The starting design is a 73-residue minibinder that lays its fourth strand alongside a strand of its target, a PB1 domain-containing protein from Percomorphaceae.

Target: MHTAGMLASNGSIMDLDSELVKIKAHYRGDMLIADLAATVNFVELREEVRKMCSVAKQQPITLKWIDDEGDPCTISSQMELEEAFRIYNRTKRSGLLLHVFPSIPERPGMPCPGEDSE

Starting design: EIYIDIVRDEGVRVIGYYRTRDPNTIVAIAIDPSRGPGRRYIYVVTRRVINGRDYYILRPYPYSERLRRRLLQ

Predicted complex (target, then binder):
Amino acid sequence: MHTAGMLASNGSIMDLDSELVKIKAHYRGDMLIADLAATVNFVELREEVRKMCSVAKQQPITLKWIDDEGDPCTISSQMELEEAFRIYNRTKRSGLLLHVFPSIPERPGMPCPGEDSE
Amino acid sequence: EIYIDIVRDEGVRVIGYYRTRDPNTIVAIAIDPSRGPGRRYIYVVTRRVINGRDYYILRPYPYSERLRRRLLQ
């Protein structure tokens, strides 16, 4: 049963017992699949994907997805994640497919300060 | 069940699913029509747990009889 109860202001809603979103992370030829809470925010998602892909804490990553028109899009903020979830929920895909790339750190050999959309 | 869904999501025609000695790993042999006719692949799907959360890793390999025998012994 799939109804309007699957919609939310941030792309999810908590009125279902199994409020999960399937995340598929493509990284270096591997597809890593996990169910995360549908209420996951961008910072949490990025860190969970980093763990899934076994990427070092200091190595920034870039998340990209393909929208319903076939265009590559970056998720670099909470607003962009919410847009991706909204489209994902509308398209009835089996999971949100994210392409994961290591990003260039701000300074070589330095810890990354967290690459927000600034 | 979850393993089957993961492989089906790749849009391939599955020839068969096979267990391995590792209870967290299954192998699927399938034909991937998106890569041209007759292109068989071996999909190795492994379940892992990190911080109490289940993760599944799907690794596609071009079919080879040597790999099949190594995985399914």
């Amino acid at each position: 049963m799939h109804t309007a109860g699957m919609l939310a202001s941030n792309g999810s809603i908590m009125d279902l017992d199994s409020e999960l979103v399937k995340i598929k992370a493509h990284y270096r030829g591997d597809m890593l699949i996990a169910d995360l809470a549908a209420t996951v925010n961008f910072v949490e998602l990025r860190e969970e994907v980093r763990k899934m892909c076994s990427v070092a804490k200091q190595q920034p990553i870039t998340l990209k997805w393909i929208d319903d028109e076939g265009d590559p899009c970056t998720i670099s903020s909470q607003m962009e994640l919410e847009e991706a979830f909204r489209i994902y929920n509308r398209t009835k895909r089996s999971g949100l497919l994210l392409h994961v790339f290591p990003s260039i750190p701000e300074r070589p050999g330095m810890p990354c300060p967290g690459e927000d959309s600034e | 069940e979850i393993y089957i869904d993961i492989v089906r999501d790749e849009g391939v025609r599955v020839i068969g699913y096979y267990r391995t000695r590792d209870p967290n790993t299954i192998v699927a042999i399938a034909i991937d029509p998106s890569r041209g006719p007759g292109r068989r692949y071996i999909y190795v799907v492994t379940r892992r747990v990190i911080n109490g959360r289940d993760y599944y890793i799907l690794r596609p390999y071009p079919y080879s009889e040597r790999l099949r025998r190594r995985l399914l012994q």

Binder Tyr56 and Leu58 form backbone hydrogen bonds with target Ile33 and Met31. On the same binder strand, Arg53 and Arg59 make salt bridges to target Glu48 and Asp30, while Tyr55 and Ile57 supply packing. From the binder's first helix, Asp9 and Glu10 both reach target Lys24.

Every structure here is predicted, and every effect comes from a model's assessment of the interface, not from measurement.

## Positions 9 and 59

Q: What does Asp9→Gln/Arg59→Asn do?

A: The calculation strongly disfavors it. Both charges go, taking away the salt bridges to target Lys24 and Asp30, and the model can no longer place the binder reliably. This mutant cannot separate the two losses.

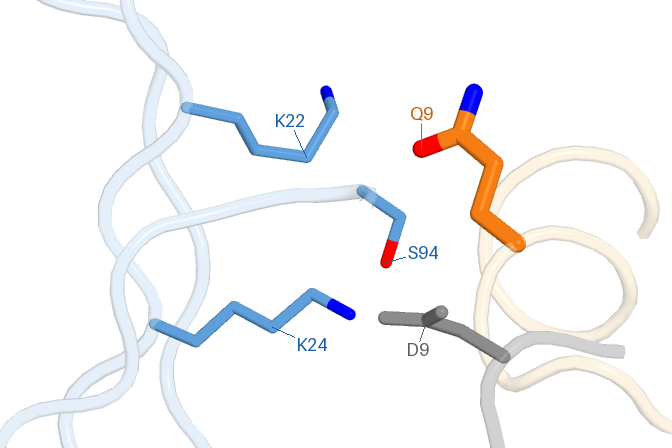
Asp9→Gln near target Lys22, Lys24 and Ser94, with the old side chain gray, the new one orange and target residues blue. Here and below, any dashes link polar atoms that lie close in one sampled model; the text follows the consensus of the predictions, so the two can differ.

## Position 50

Q: How does Ile50→Phe fare?

A: The calculation is indifferent. Isoleucine, on the binder's third strand, only grazes target Lys51. The larger ring rests against that lysine, but the added contact brings no evident gain, and Ile50 stays.

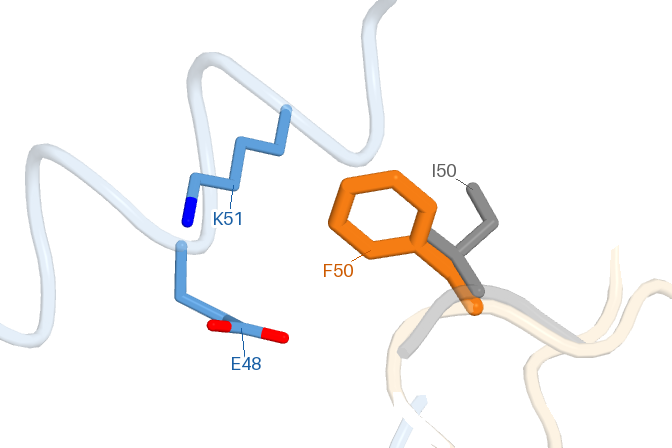
Ile50→Phe beside target Glu48 and Lys51.

## Position 29

Q: What about Ile29→Val?

A: This mutant is favored and becomes the running best. The mutation trims one carbon from the binder's second strand. Neither side chain keeps in touch with the target, so the contacts do not explain the gain.

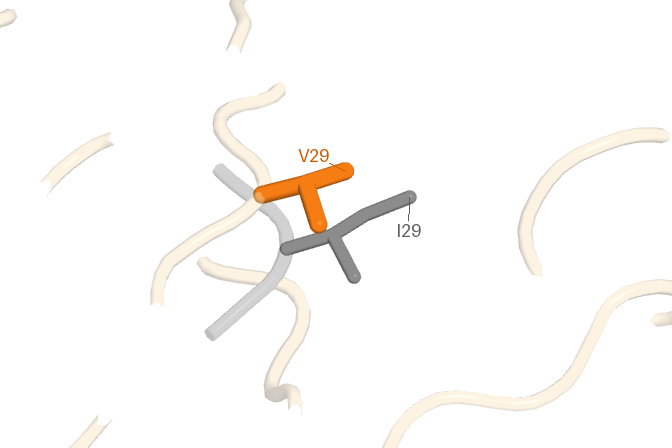
Ile29→Val, with no target residue near enough to draw.

## Position 58

Q: What happens with Leu58→Phe?

A: It is heavily disfavored. Leucine pairs with target Met31 through its backbone and leans on it with its side chain; phenylalanine leaves no trustworthy docking arrangement. The paired strands may need leucine's particular shape here.

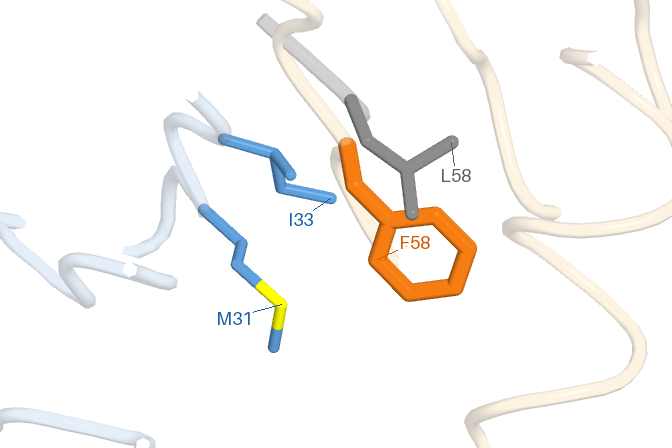
Leu58→Phe beside target Met31 and Ile33.

## Positions 46 and 56

Q: How is Thr46→Ile/Tyr56→Trp judged?

A: The calculation favors the pair, and both mutations join the running best. Position 46, on the third strand, has no lasting target contact before or after, and tryptophan keeps tyrosine's backbone bond to target Ile33. The contacts show neither why this helps nor which mutation is responsible.

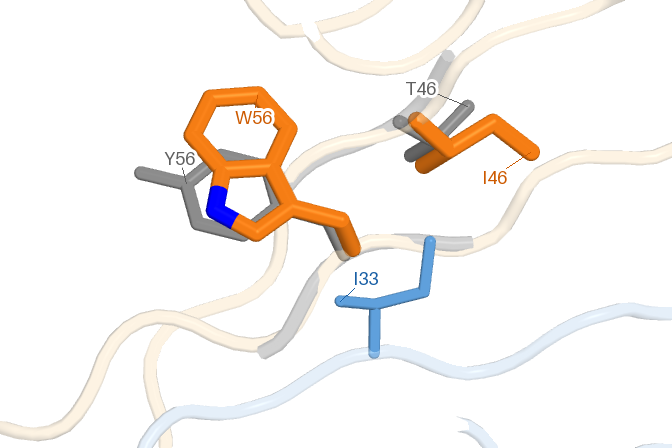
Tyr56→Trp and Thr46→Ile, with target Ile33.

## Position 10

Q: What comes of Glu10→Asp?

A: The mutant is disfavored, so Glu10 stays. Aspartate still forms the salt bridge to target Lys24, but it is one carbon shorter. Glutamate's extra reach may allow a more comfortable geometry.

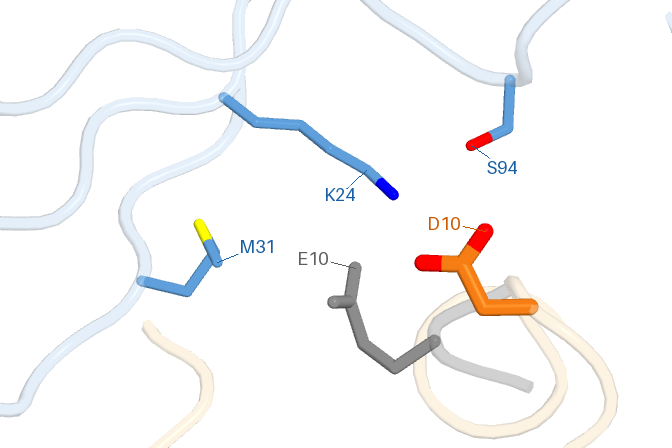
Glu10→Asp near target Lys24, Met31 and Ser94.

## Positions 52 and 53

Q: What is the effect of Gly52→Tyr/Arg53→Ala?

A: The calculation disfavors it. Binder position 52, in a loop, stays clear of the target either way. Alanine at 53 gives up both arginine's salt bridge to target Glu48 and its contact with Leu36. That is the likelier cause, though replacing a flexible glycine could also matter.

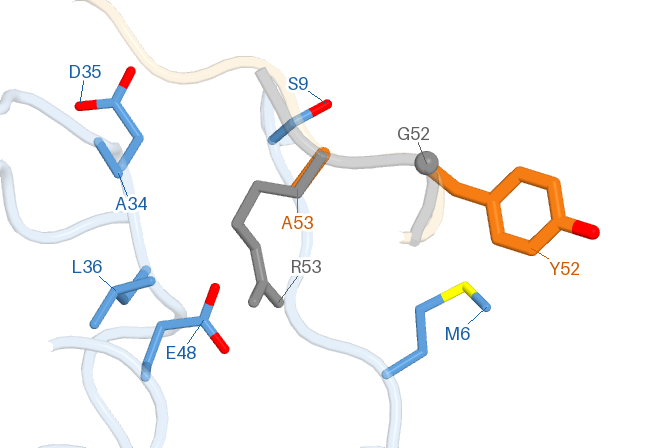
Arg53→Ala and Gly52→Tyr, with target residues including Asp35, Leu36 and Glu48.

## Positions 10 and 48

Q: Where does Glu10→Gly/Arg48→Gln land?

A: It is disfavored by a wide margin. Glycine loses the salt bridge to target Lys24 and generally makes helices less stable. Binder position 48 holds no regular target contact with either residue, so suspicion falls on Gly10, without proof. New contacts from binder Ile6 and Trp56 to target Ile33 do not compensate.

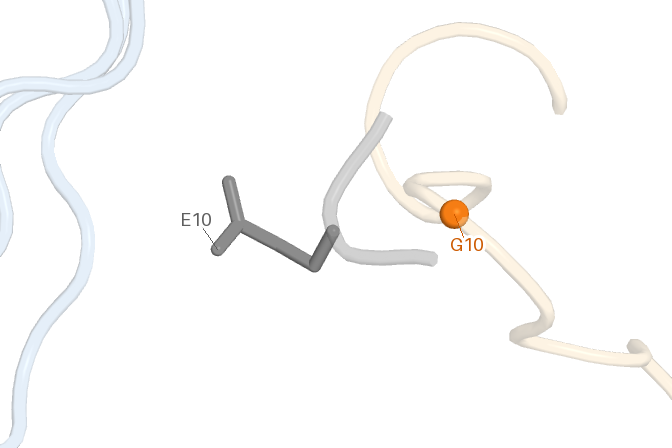
Glu10→Gly, with the old binder overlaid on the new pose and no target residue close enough to draw.

## Positions 53 and 57

Q: What does the calculation make of Arg53→Asn/Ile57→Gln?

A: It disfavors the pair. Gln57 keeps isoleucine's contacts with target Asp30 and Leu32 and adds a hydrogen bond to Asp30. Short, neutral Asn53, however, loses target Glu48 and Leu36, just as alanine does, which plausibly outweighs the new bond.

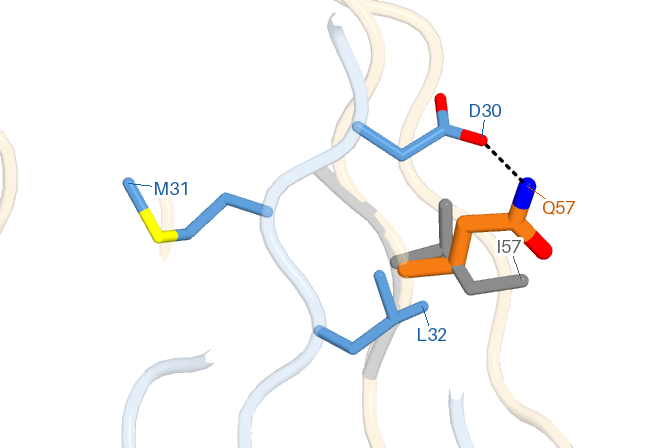
Ile57→Gln beside target Asp30, Met31 and Leu32.

## Positions 9 and 57

Q: How does Asp9→Met/Ile57→Val turn out?

A: It is disfavored. Methionine trades the salt bridge to target Lys24 for contact with Lys22, and hydrogen-bonds to Ser94 through backbone. The smaller Val57 still meets target Asp30 and Leu32. Either mutation could carry the cost.

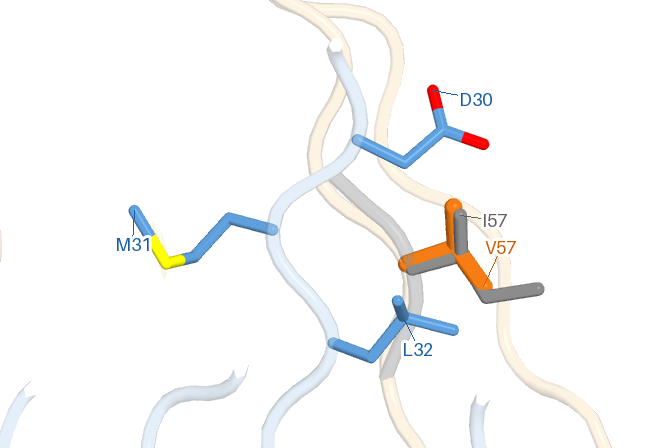
Ile57→Val next to target Asp30, Met31 and Leu32.

## Position 56

Q: What does Trp56→Phe change?

A: The calculation sees little difference, and Trp56 stays. The bond to target Ile33 is made by the backbone and survives, which may be why the choice of aromatic ring matters so little.

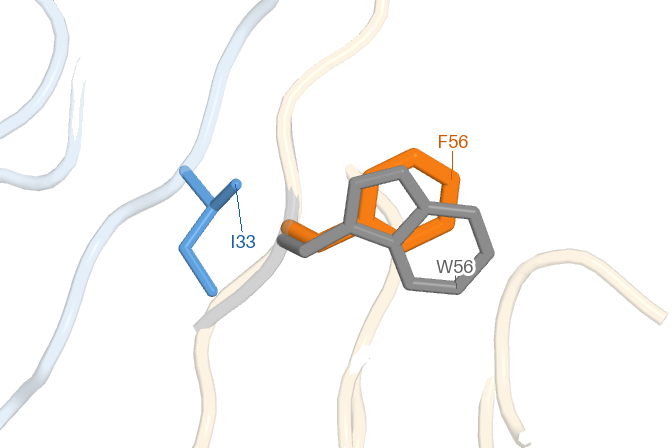
Trp56→Phe beside target Ile33.

## Positions 10 and 57

Q: What happens when Glu10→Asp/Ile57→Val are combined?

A: The result is disfavored. Asp10 keeps target Lys24 and adds a hydrogen bond to Ser94, Val57 keeps Asp30 and Leu32, and binder Ile6 settles against target Ile33. Despite the extra contacts, the outcome resembles that of Glu10→Asp alone, so valine need not be the cause.

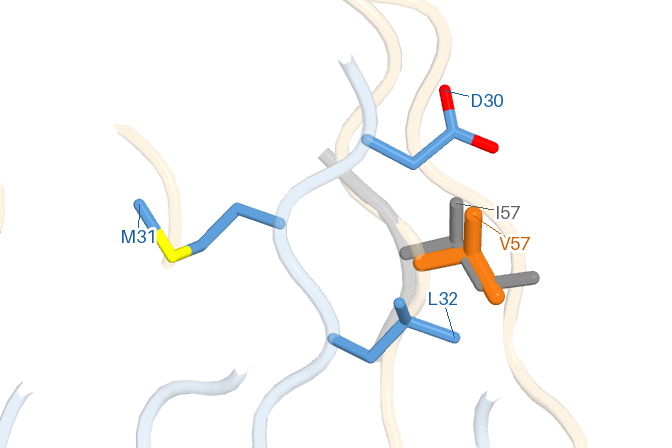
Ile57→Val with target Asp30, Met31 and Leu32.

## Positions 54 and 57

Q: How does Asp54→Thr/Ile57→Glu compare?

A: The calculation strongly disfavors it. Binder position 54 only brushes target Ile33 and Ala34, before and after. Glu57 still touches target Leu32 but brings a negative charge close to Asp30. Repulsion is the natural suspect, although the mutation is not tested alone.

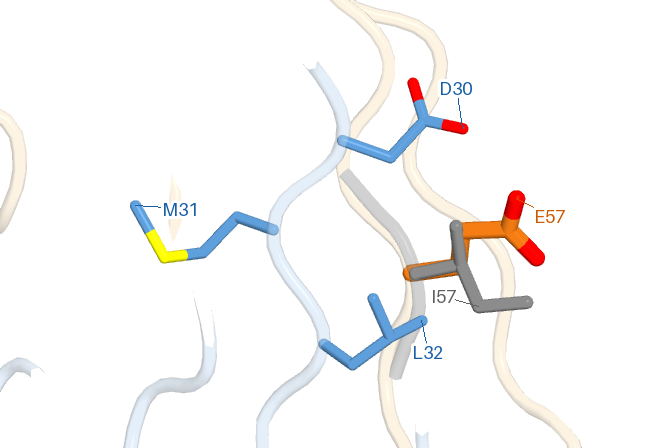
Ile57→Glu beside target Asp30, Met31 and Leu32.

## Position 53

Q: What follows from Arg53→Tyr?

A: This mutant is sharply disfavored. Tyrosine loses target Glu48 and Leu36 and lies against target Ala8 instead, and the binder shifts position. With the alanine and asparagine mutants, this suggests that the site wants a long, positively charged side chain.

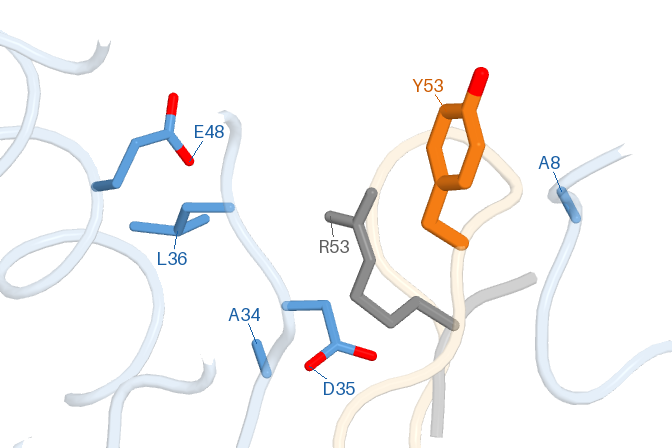
Arg53→Tyr among target Ala8, Ala34, Asp35, Leu36 and Glu48.

## Positions 9 and 60

Q: What about Asp9→Lys/Pro60→Leu?

A: It is strongly disfavored, and the model finds no dependable placement. Lysine puts a positive charge where aspartate paired with target Lys24, so repulsion is plausible. Binder Pro60 only skims target Gly29, but replacing it could alter the backbone at the end of the strand.

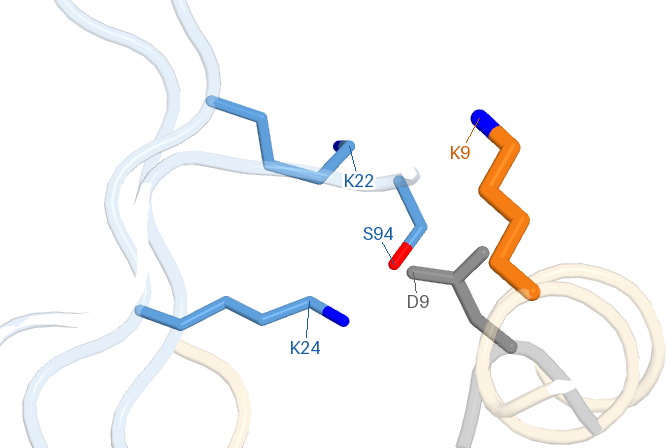
Asp9→Lys near target Lys22, Lys24 and Ser94.

## Positions 9 and 55

Q: How is Asp9→Asn/Tyr55→Ala rated?

A: The calculation treats it as about even, and the running best is unchanged. Asn9 loses the bonds to target Lys24 and Ser94. Ala55 loses tyrosine's snug fit against target Ala34 and Met52 and its hydrogen bond to Glu48, while binder Arg53 slips off target Leu36. The contacts do not explain this tolerance, but neither Asp9 nor Tyr55 appears indispensable.

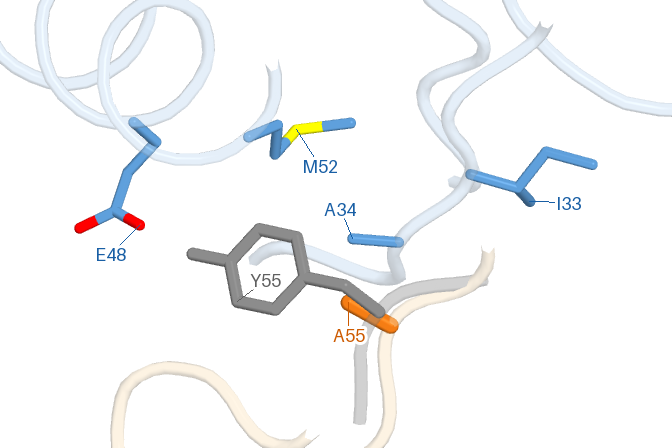
Tyr55→Ala near target Ile33, Ala34, Glu48 and Met52.

## Position 59

Q: What does Arg59→Ala do?

A: The calculation disfavors it heavily. Arginine lies against target Asp30 and pairs with its charge, whereas alanine hardly reaches it. A new contact between binder Trp56 and target Ile33 is no substitute. This single mutation points to an important salt bridge, whose loss could also explain the Asp9→Gln/Arg59→Asn result.

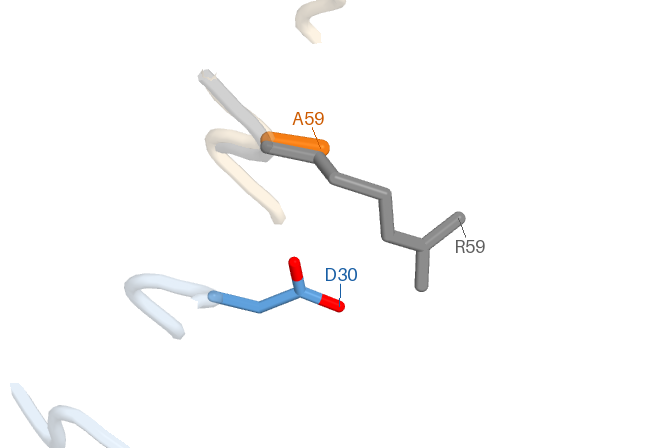
Arg59→Ala beside target Asp30.

## Positions 6 and 57

Q: What comes of Ile6→Gln/Ile57→Thr?

A: The pair is favored and becomes the running best. Gln6, in the first helix, lightly touches target Lys22 as well as Ile33, which isoleucine also grazes. Thr57 keeps target Asp30 and Leu32, and its hydroxyl and methyl groups may suit that half-polar patch. Elsewhere, binder Arg48 gains a hydrogen bond to the backbone of target Met52, and binder Leu58 now rests on target Ile33. Neither mutation can be credited alone.

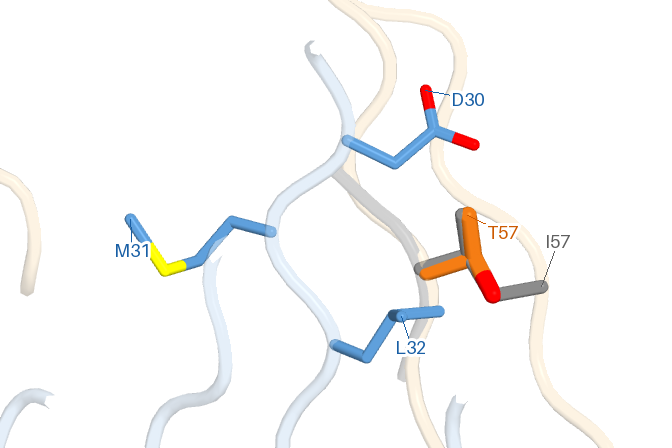
Ile57→Thr beside target Asp30, Met31 and Leu32.

## Positions 48 and 58

Q: How does Arg48→His/Leu58→Met fare?

A: It is strongly disfavored, with no reliable complex predicted. Histidine may be too short for arginine's bond to target Met52, and methionine lacks the branched shape that leucine sets against target Ile33. The phenylalanine result makes position 58 a suspect, but both mutations could contribute.

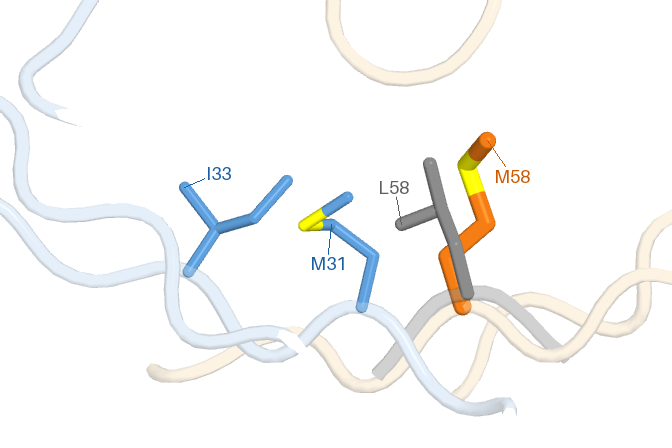
Leu58→Met near target Met31 and Ile33, with the mutant overlaid on the earlier design's pose.

## What this target wants

The overall best design carries Ile6→Gln/Ile29→Val/Thr46→Ile/Tyr56→Trp/Ile57→Thr. The calculation strongly favors it over the start and predicts its interface with confidence.

Final design: EIYIDQVRDEGVRVIGYYRTRDPNTIVAVAIDPSRGPGRRYIYVVIRRVINGRDYWTLRPYPYSERLRRRLLQ

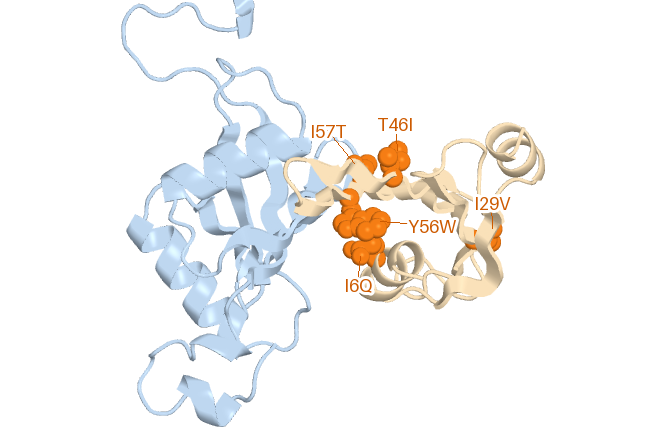
The whole final complex, with the target pale blue, the binder pale orange and side chains that differ from the start as orange spheres.

The predictions favor a binder strand paired with target Ile33 and Met31 through the backbones of positions 56 and 58. Position 56 accepts different aromatic rings, while 58 does best with leucine. Arginines flank this pairing, Arg53 meeting target Glu48 and Arg59 meeting target Asp30. Between them, position 57 suits an uncharged side chain against target Asp30 and Leu32, threonine in the best design.

From the helix, the predictions favor glutamate at 10 to reach target Lys24. Binder Asp9 and Tyr55 make several contacts yet can be exchanged together for asparagine and alanine at little predicted cost. Arg48 is worth keeping, though it is never tested alone.

The predictions argue against removing either flanking arginine, shortening Glu10, or replacing Leu58 with another hydrophobic residue merely because it is similar. They also caution, from paired mutations, against an acid beside target Asp30 or a positive charge beside target Lys24.